Student: The target is an antibiotic biosynthesis monooxygenase from Desulfobacteraceae: MKISAVTVRVKKTFVNDFIEASKIHQADTVKEEGNLRFDFLQSLDDPTLFLFYEAYKSQADIEIHRKADSYRSWREAVDPWMSVPRVGVGYRAVAPDEGESFGYP

The starting minibinder is: MSEELRRLLGEDEYQPLRNLQRFKLRDYLTKNGVSKADLDAKVDEAMAAIGRGSPGEAARRIAAMSPEDRRKYLFDQGVKALQ

A model of the two together, with the target as the first chain:
Amino acid sequence: MKISAVTVRVKKTFVNDFIEASKIHQADTVKEEGNLRFDFLQSLDDPTLFLFYEAYKSQADIEIHRKADSYRSWREAVDPWMSVPRVGVGYRAVAPDEGESFGYP
Amino acid sequence: MSEELRRLLGEDEYQPLRNLQRFKLRDYLTKNGVSKADLDAKVDEAMAAIGRGSPGEAARRIAAMSPEDRRKYLFDQGVKALQ
């Protein structure tokens, strides 16, 4: 299982555009067979700061996601709105244990 | 989308709007069964139709809308052009 947190910072004037596009992206991503979780979160303190909390069954499933036309279309749309390059950090499950406990109910 | 709307909004506002419209139209077409091979051409056609529907006076009305209303209006025009 592969877990990551991807931080995105968006230019202030494009926050609502980013939300609209990324809600569609989130809805499409959770339909992927290899996806366990794809949460799209906005900071309470800074409306320009977002987090994608992601879990995939394997590294191969992440590669499938990144090769999808829907992913590429989303990146083309949103990349110009980012104020800095997005940052992804990998995580190991400490609790709950790894597996389908990280999926949606 | 039209050159007049680009001029009225400026590049910093126009480019995100254009990118969002293209993304939404591509998503719409995919979910309506358009093949991958046809998507780019159909999105380009819809974007061009939005441009043809936004000359002079219409572009000024669109530029005067709230950002939310403008996004909805332009997407709806693109979908209409594909029907």

Where do they meet?

Tutor: Mostly along the binder's second helix. Its Pro16, Leu20 and Phe23 cover a largely nonpolar target patch that includes Phe14, Ala21, Ile24, Trp74, Ala77 and Trp81. Binder lysines 24, 31 and 36 and Arg71 pair with the target's surrounding acids, Asp17, Glu20, Asp28 and Asp69. All structures and binding outcomes here are computed, not measured.

Student: What do the binder mutations D12E and N19D do?

Tutor: The modelled interaction gets stronger, making this variant the incumbent, the best so far. Glu12 rests against target Thr13. Asn19 lay on target Ala77, whereas Asp19 packs and hydrogen-bonds with target Trp81, whose ring NH can donate to a carboxylate. Either mutation could be responsible.

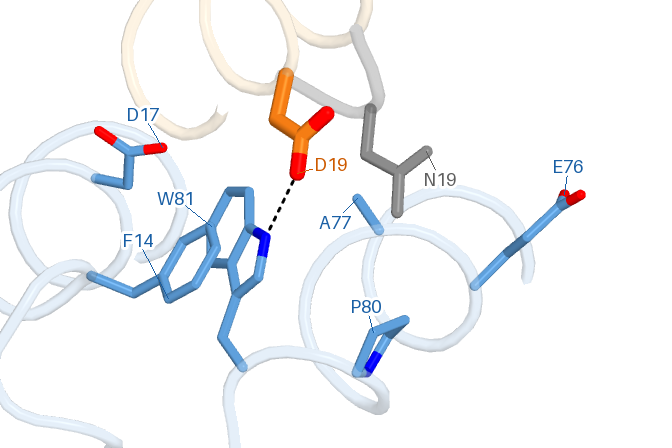
N19D near target Ala77 and Trp81, with the old side chain gray, the new one orange and target residues blue. Dashes in these pictures mark polar contacts in a single prediction; the description keeps to bonds found in a majority of the models.

Student: What about L20Y with R71E?

Tutor: Predicted affinity decreases sharply, and no reliable pose emerges. Tyrosine may be too bulky for Leu20's place against target Asp17 and Glu20, while Glu71 puts an acid where arginine formed a salt bridge with that same Glu20.

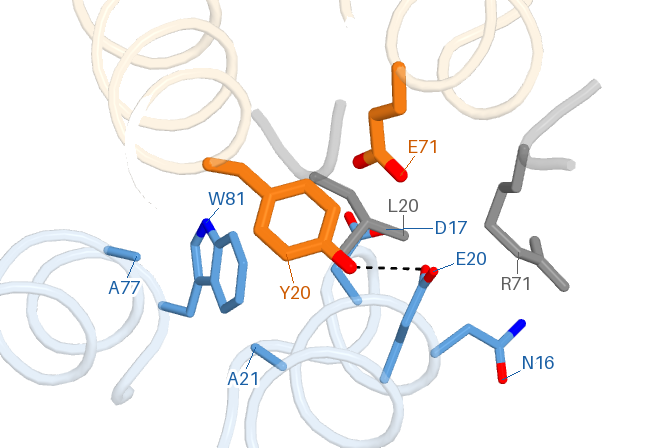
L20Y and R71E beside target Asp17, Glu20 and Ala21.

Student: And Q15H with D19E?

Tutor: They are predicted to diminish binding. His15, like the glutamine, only grazes target Phe14. Glu19 loses the hydrogen bond and most of the packing with target Trp81, suggesting that its extra carbon misplaces the carboxylate.

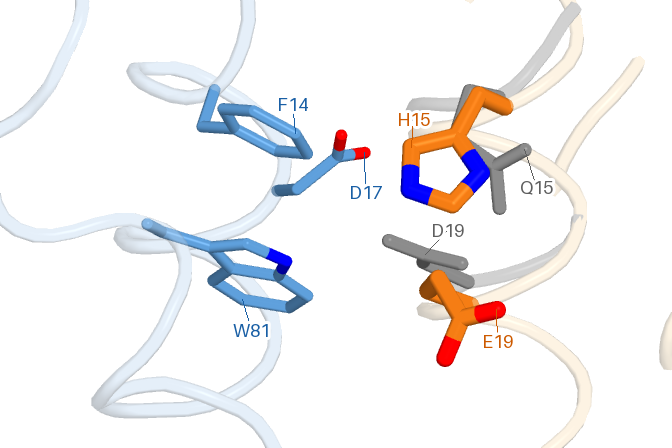
D19E and Q15H with target Phe14, Asp17 and Trp81.

Student: How do E12D, E13R and P16G fare?

Tutor: Predicted affinity increases greatly, and all three carry forward. The restored Asp12 lies on target Phe14, while Arg13 makes no lasting contact. Pro16 pressed on target Thr13 and Phe14; Gly16 hardly reaches the surface. Removing the ring may let the helix settle, since Leu20 now meets target Trp81, although Asp19 loses its hydrogen bond. No mutation earns the credit alone.

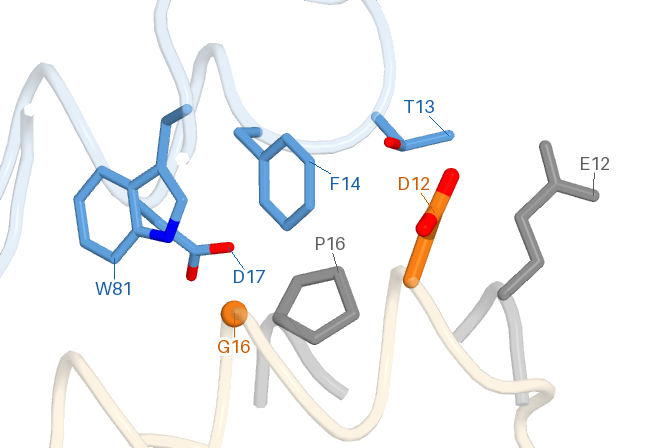
P16G and E12D near target Thr13, Phe14 and Trp81.

Student: Next come D12T, R26M and R71Q.

Tutor: The modelled interaction gets much weaker. Thr12 touches target Thr13 and Phe14, and Met26 skims target Ser73 as arginine did. Gln71 trades the salt bridge and packing with target Glu20 for a hydrogen bond to target Asp17. Binder Lys36 also nears target Arg72, a possible repulsion.

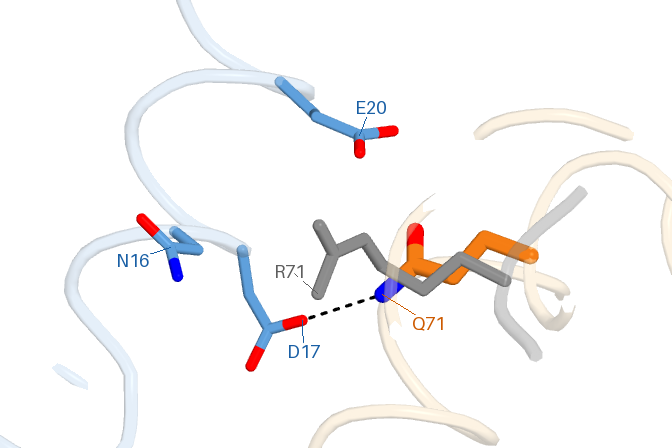
R71Q beside target Asn16, Asp17 and Glu20.

Student: What happens with L25F, P55S, A59L and R71N?

Tutor: This set is predicted to boost binding and becomes the incumbent. Asn71 replaces the salt bridge to target Glu20 with a hydrogen bond and still packs there, while binder Pro67 reaches target Asn16. Perhaps the shorter side chain lets the fifth helix approach. The other three have no stable target contact, but could matter through the binder's fold.

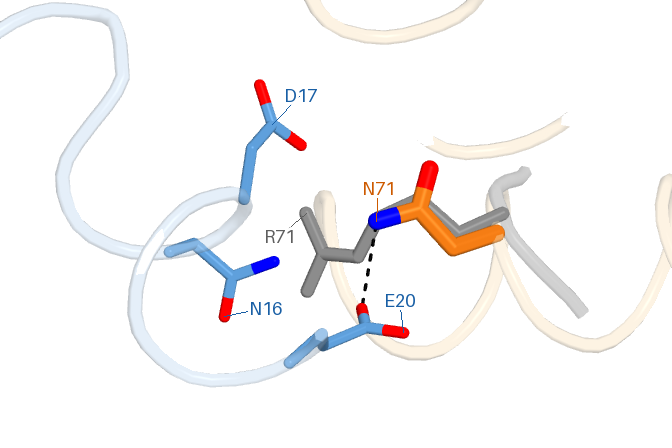
R71N beside target Asn16, Asp17 and Glu20.

Student: Suppose we make R13Y, Q15V, F23M and K31H.

Tutor: Predicted affinity decreases steeply. Met23 keeps most of Phe23's partners but loses target Ser73, and a flexible chain may fill that space less well than a ring. His31 reduces the salt bridge with target Asp28 to a hydrogen bond. Val15 and Asp12 loosen from target Phe14, while Tyr13 touches target Thr13 as Arg13 does in the incumbent.

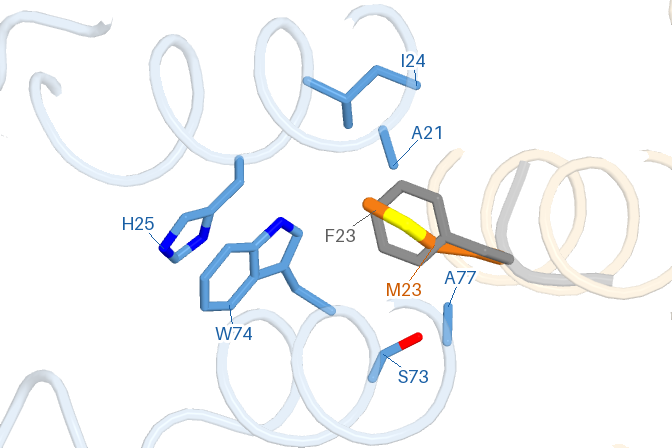
F23M among target Ala21, Ile24, Ser73, Trp74 and Ala77.

Student: And F23L, K36F and N71S?

Tutor: The modelled interaction gets weaker. The smaller Leu23 misses target Ile24 and Trp74. Phe36 packs on target Asp69 but cannot form lysine's salt bridge, which binder Arg26 takes over. Ser71 keeps the hydrogen bond to target Glu20 without the packing. Reduced packing is a plausible cause.

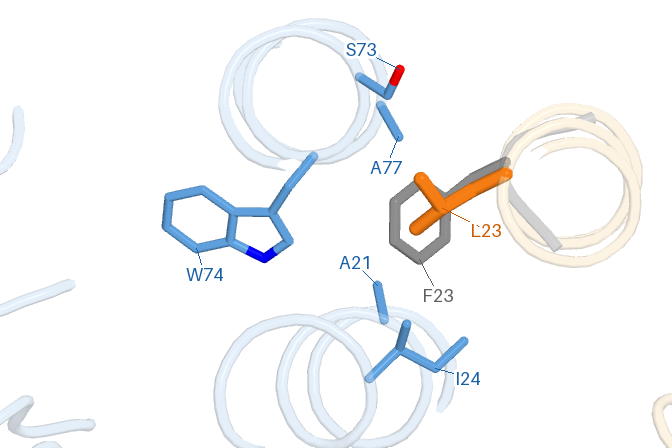
F23L among target Ala21, Ile24, Ser73, Trp74 and Ala77.

Student: What of G16Q with L20V?

Tutor: The pair is predicted to diminish binding severely, leaving no dependable pose. Glutamine may crowd the gap by target Phe14, Asp17 and Trp81. Valine, shorter and less suited to helices, may fail to reach target Ala21 and Trp81 as Leu20 does.

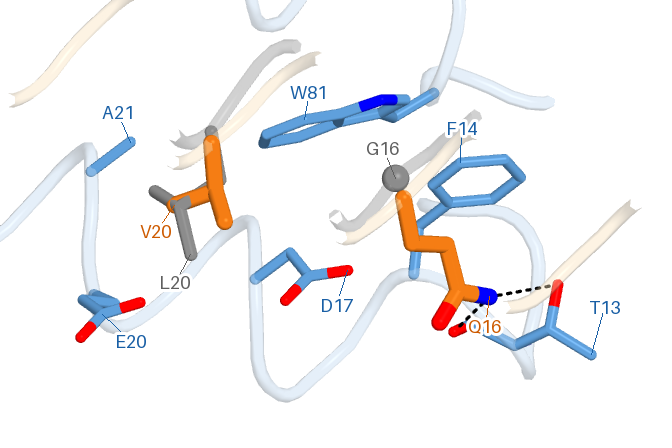
L20V and G16Q with target Phe14, Asp17, Ala21 and Trp81.

Student: How about D12S and F23N?

Tutor: There is a large decrease in predicted affinity, and the binder's placement is uncertain. Asparagine puts a small polar group where Phe23 fills a mostly hydrophobic hollow, a likely cost. Ser12 might also weaken the packing on target Thr13 and Phe14.

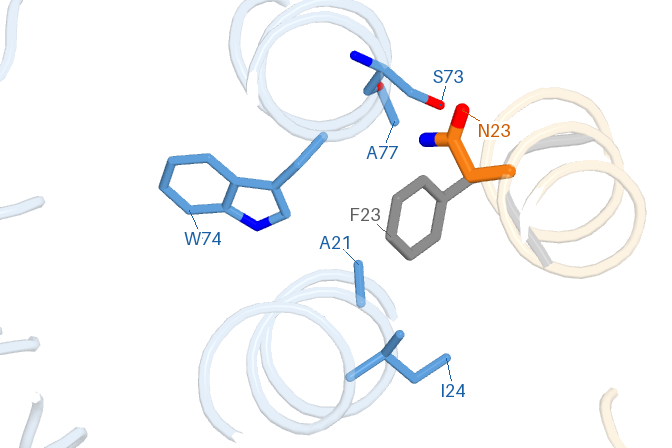
F23N laid onto the incumbent's pose, near target Ile24, Trp74 and Ala77.

Student: What follows from K24Q, R26S, K31I and K36Y?

Tutor: A far weaker modelled interaction, with no trustworthy pose. The three lysines formed salt bridges with target Glu20, Asp28 and Asp69, respectively, and Arg26 brushed target Ser73. Removing four positive charges facing an acidic surface probably explains the loss.

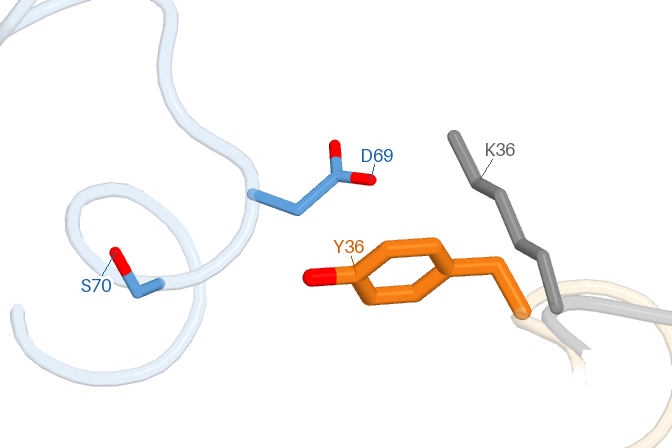
K36Y laid onto the incumbent's pose, beside target Asp69 and Ser70.

Student: Now G16P, K24F, S66D and N71R?

Tutor: Predicted affinity decreases drastically, and the complex has no clear arrangement. Pro16 and Arg71 restore bulk that the incumbent has shed, and Phe24 cannot form the salt bridge to target Glu20. Asp66 adds an acid in a loop that had no consistent target contact. Their effects cannot be separated.

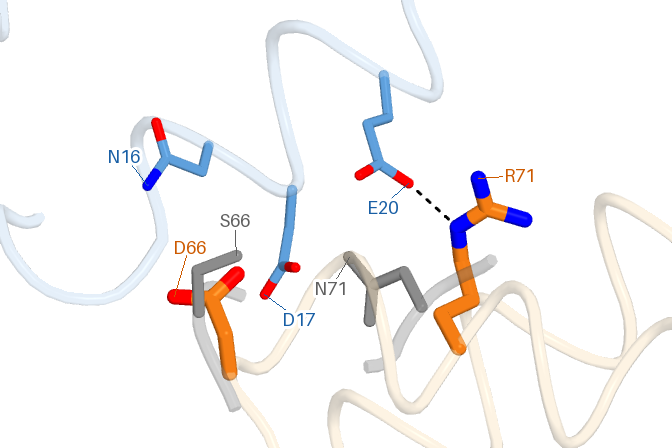
N71R and S66D with target Asn16, Asp17 and Glu20.

Student: Consider L20Y, F23W, R26E and E68Y.

Tutor: They are predicted to diminish binding greatly, without a credible pose. Tyr20 and Trp23 enlarge both central packing residues and may overfill the target patch. Glu26 adds negative charge facing an acidic target, and Tyr68 adds bulk where glutamate skirted target Asn16 and Glu20.

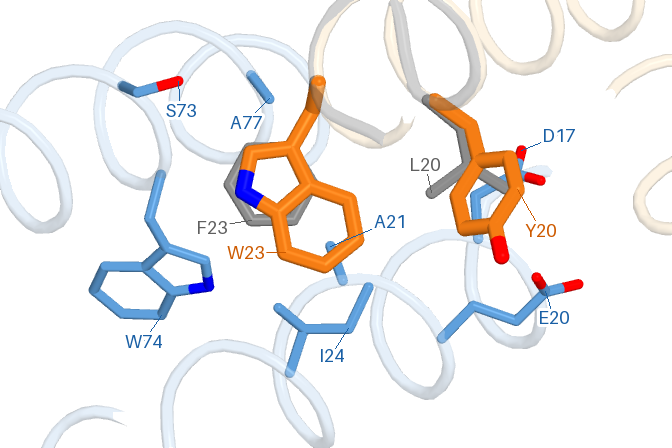
F23W and L20Y laid onto the incumbent's pose, near target Glu20, Ala21, Ile24 and Trp74.

Student: And G16K with R26E?

Tutor: The modelled interaction gets far weaker, and no pose is convincing. Lysine could in principle pair with target Asp17, but may not fit where glycine sits. The charge reversal at binder position 26, near target Ser73 and Asp69, could also be responsible.

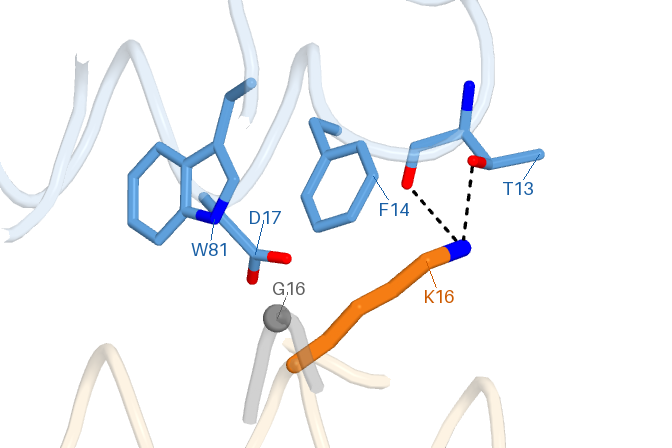
G16K near target Thr13, Phe14, Asp17 and Trp81.

Student: What do G16P and N71R do by themselves?

Tutor: Predicted affinity decreases substantially. Pro16 packs on target Phe14 and Arg71 regains its salt bridge with target Glu20. However, binder Asp12 leaves target Thr13 and Phe14, and binder Pro67 leaves target Asn16. The larger residues seem to hold their neighbours off the surface, so at least one of Gly16 and Asn71 matters.

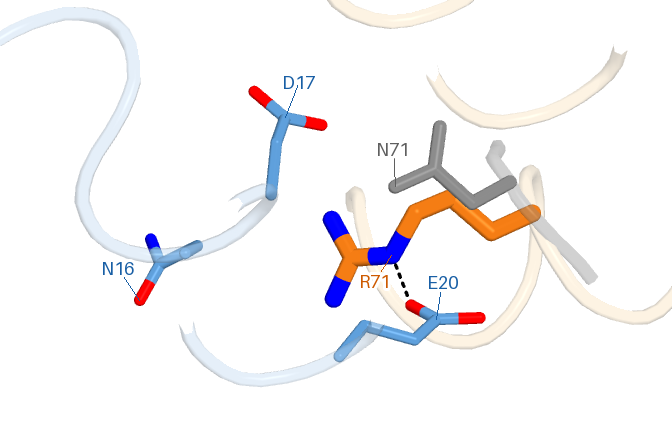
N71R beside target Asn16, Asp17 and Glu20.

Student: What about G16F, D19F, P67N and E68K?

Tutor: This combination is predicted to diminish binding heavily and yields no reliable pose. Two added rings might stack with target Phe14 and Trp81, but there may be too little room. Asn67 replaces the proline resting on target Asn16, and Lys68 reverses a peripheral charge.

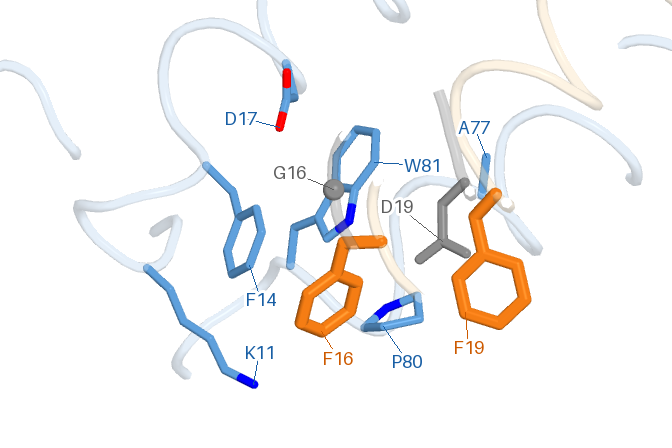
G16F and D19F near target Phe14, Ala77, Pro80 and Trp81.

Student: Which design comes out best overall?

Tutor: The incumbent carrying E13R, P16G, N19D, L25F, P55S, A59L and R71N. Its modelled interface is confident, and its predicted affinity is far above that of the start. Its sequence is: MSEELRRLLGEDRYQGLRDLQRFKFRDYLTKNGVSKADLDAKVDEAMAAIGRGSSGEALRRIAAMSPEDRNKYLFDQGVKALQ

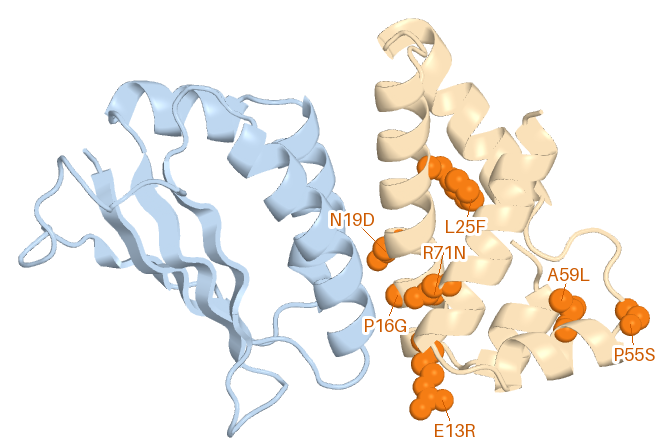
The final complex, with the target pale blue, the binder pale orange and side chains that differ from the start as orange spheres.

Student: So what does this target want from a binder?

Tutor: The predictions favor a closely seated helix with a hydrophobic centre: Phe23 against target Ala21, Ile24, Ser73, Trp74 and Ala77, and Leu20 against target Ala21 and Trp81. They favor glycine at binder position 16, the short Asp19 on target Trp81, and Asp12, Arg13 and Gln15 covering target Thr13 and Phe14.

Around that centre, they favor Lys24, Lys31 and Lys36 paired with target Glu20, Asp28 and Asp69, plus a compact hydrogen-bonding Asn71 at target Glu20 and Pro67 on target Asn16.

They disfavor bulk at binder position 16, resizing 20 or 23, stripping the lysines, and acids at 26 or 71. Because the mutations came in groups, each single-position preference remains an inference.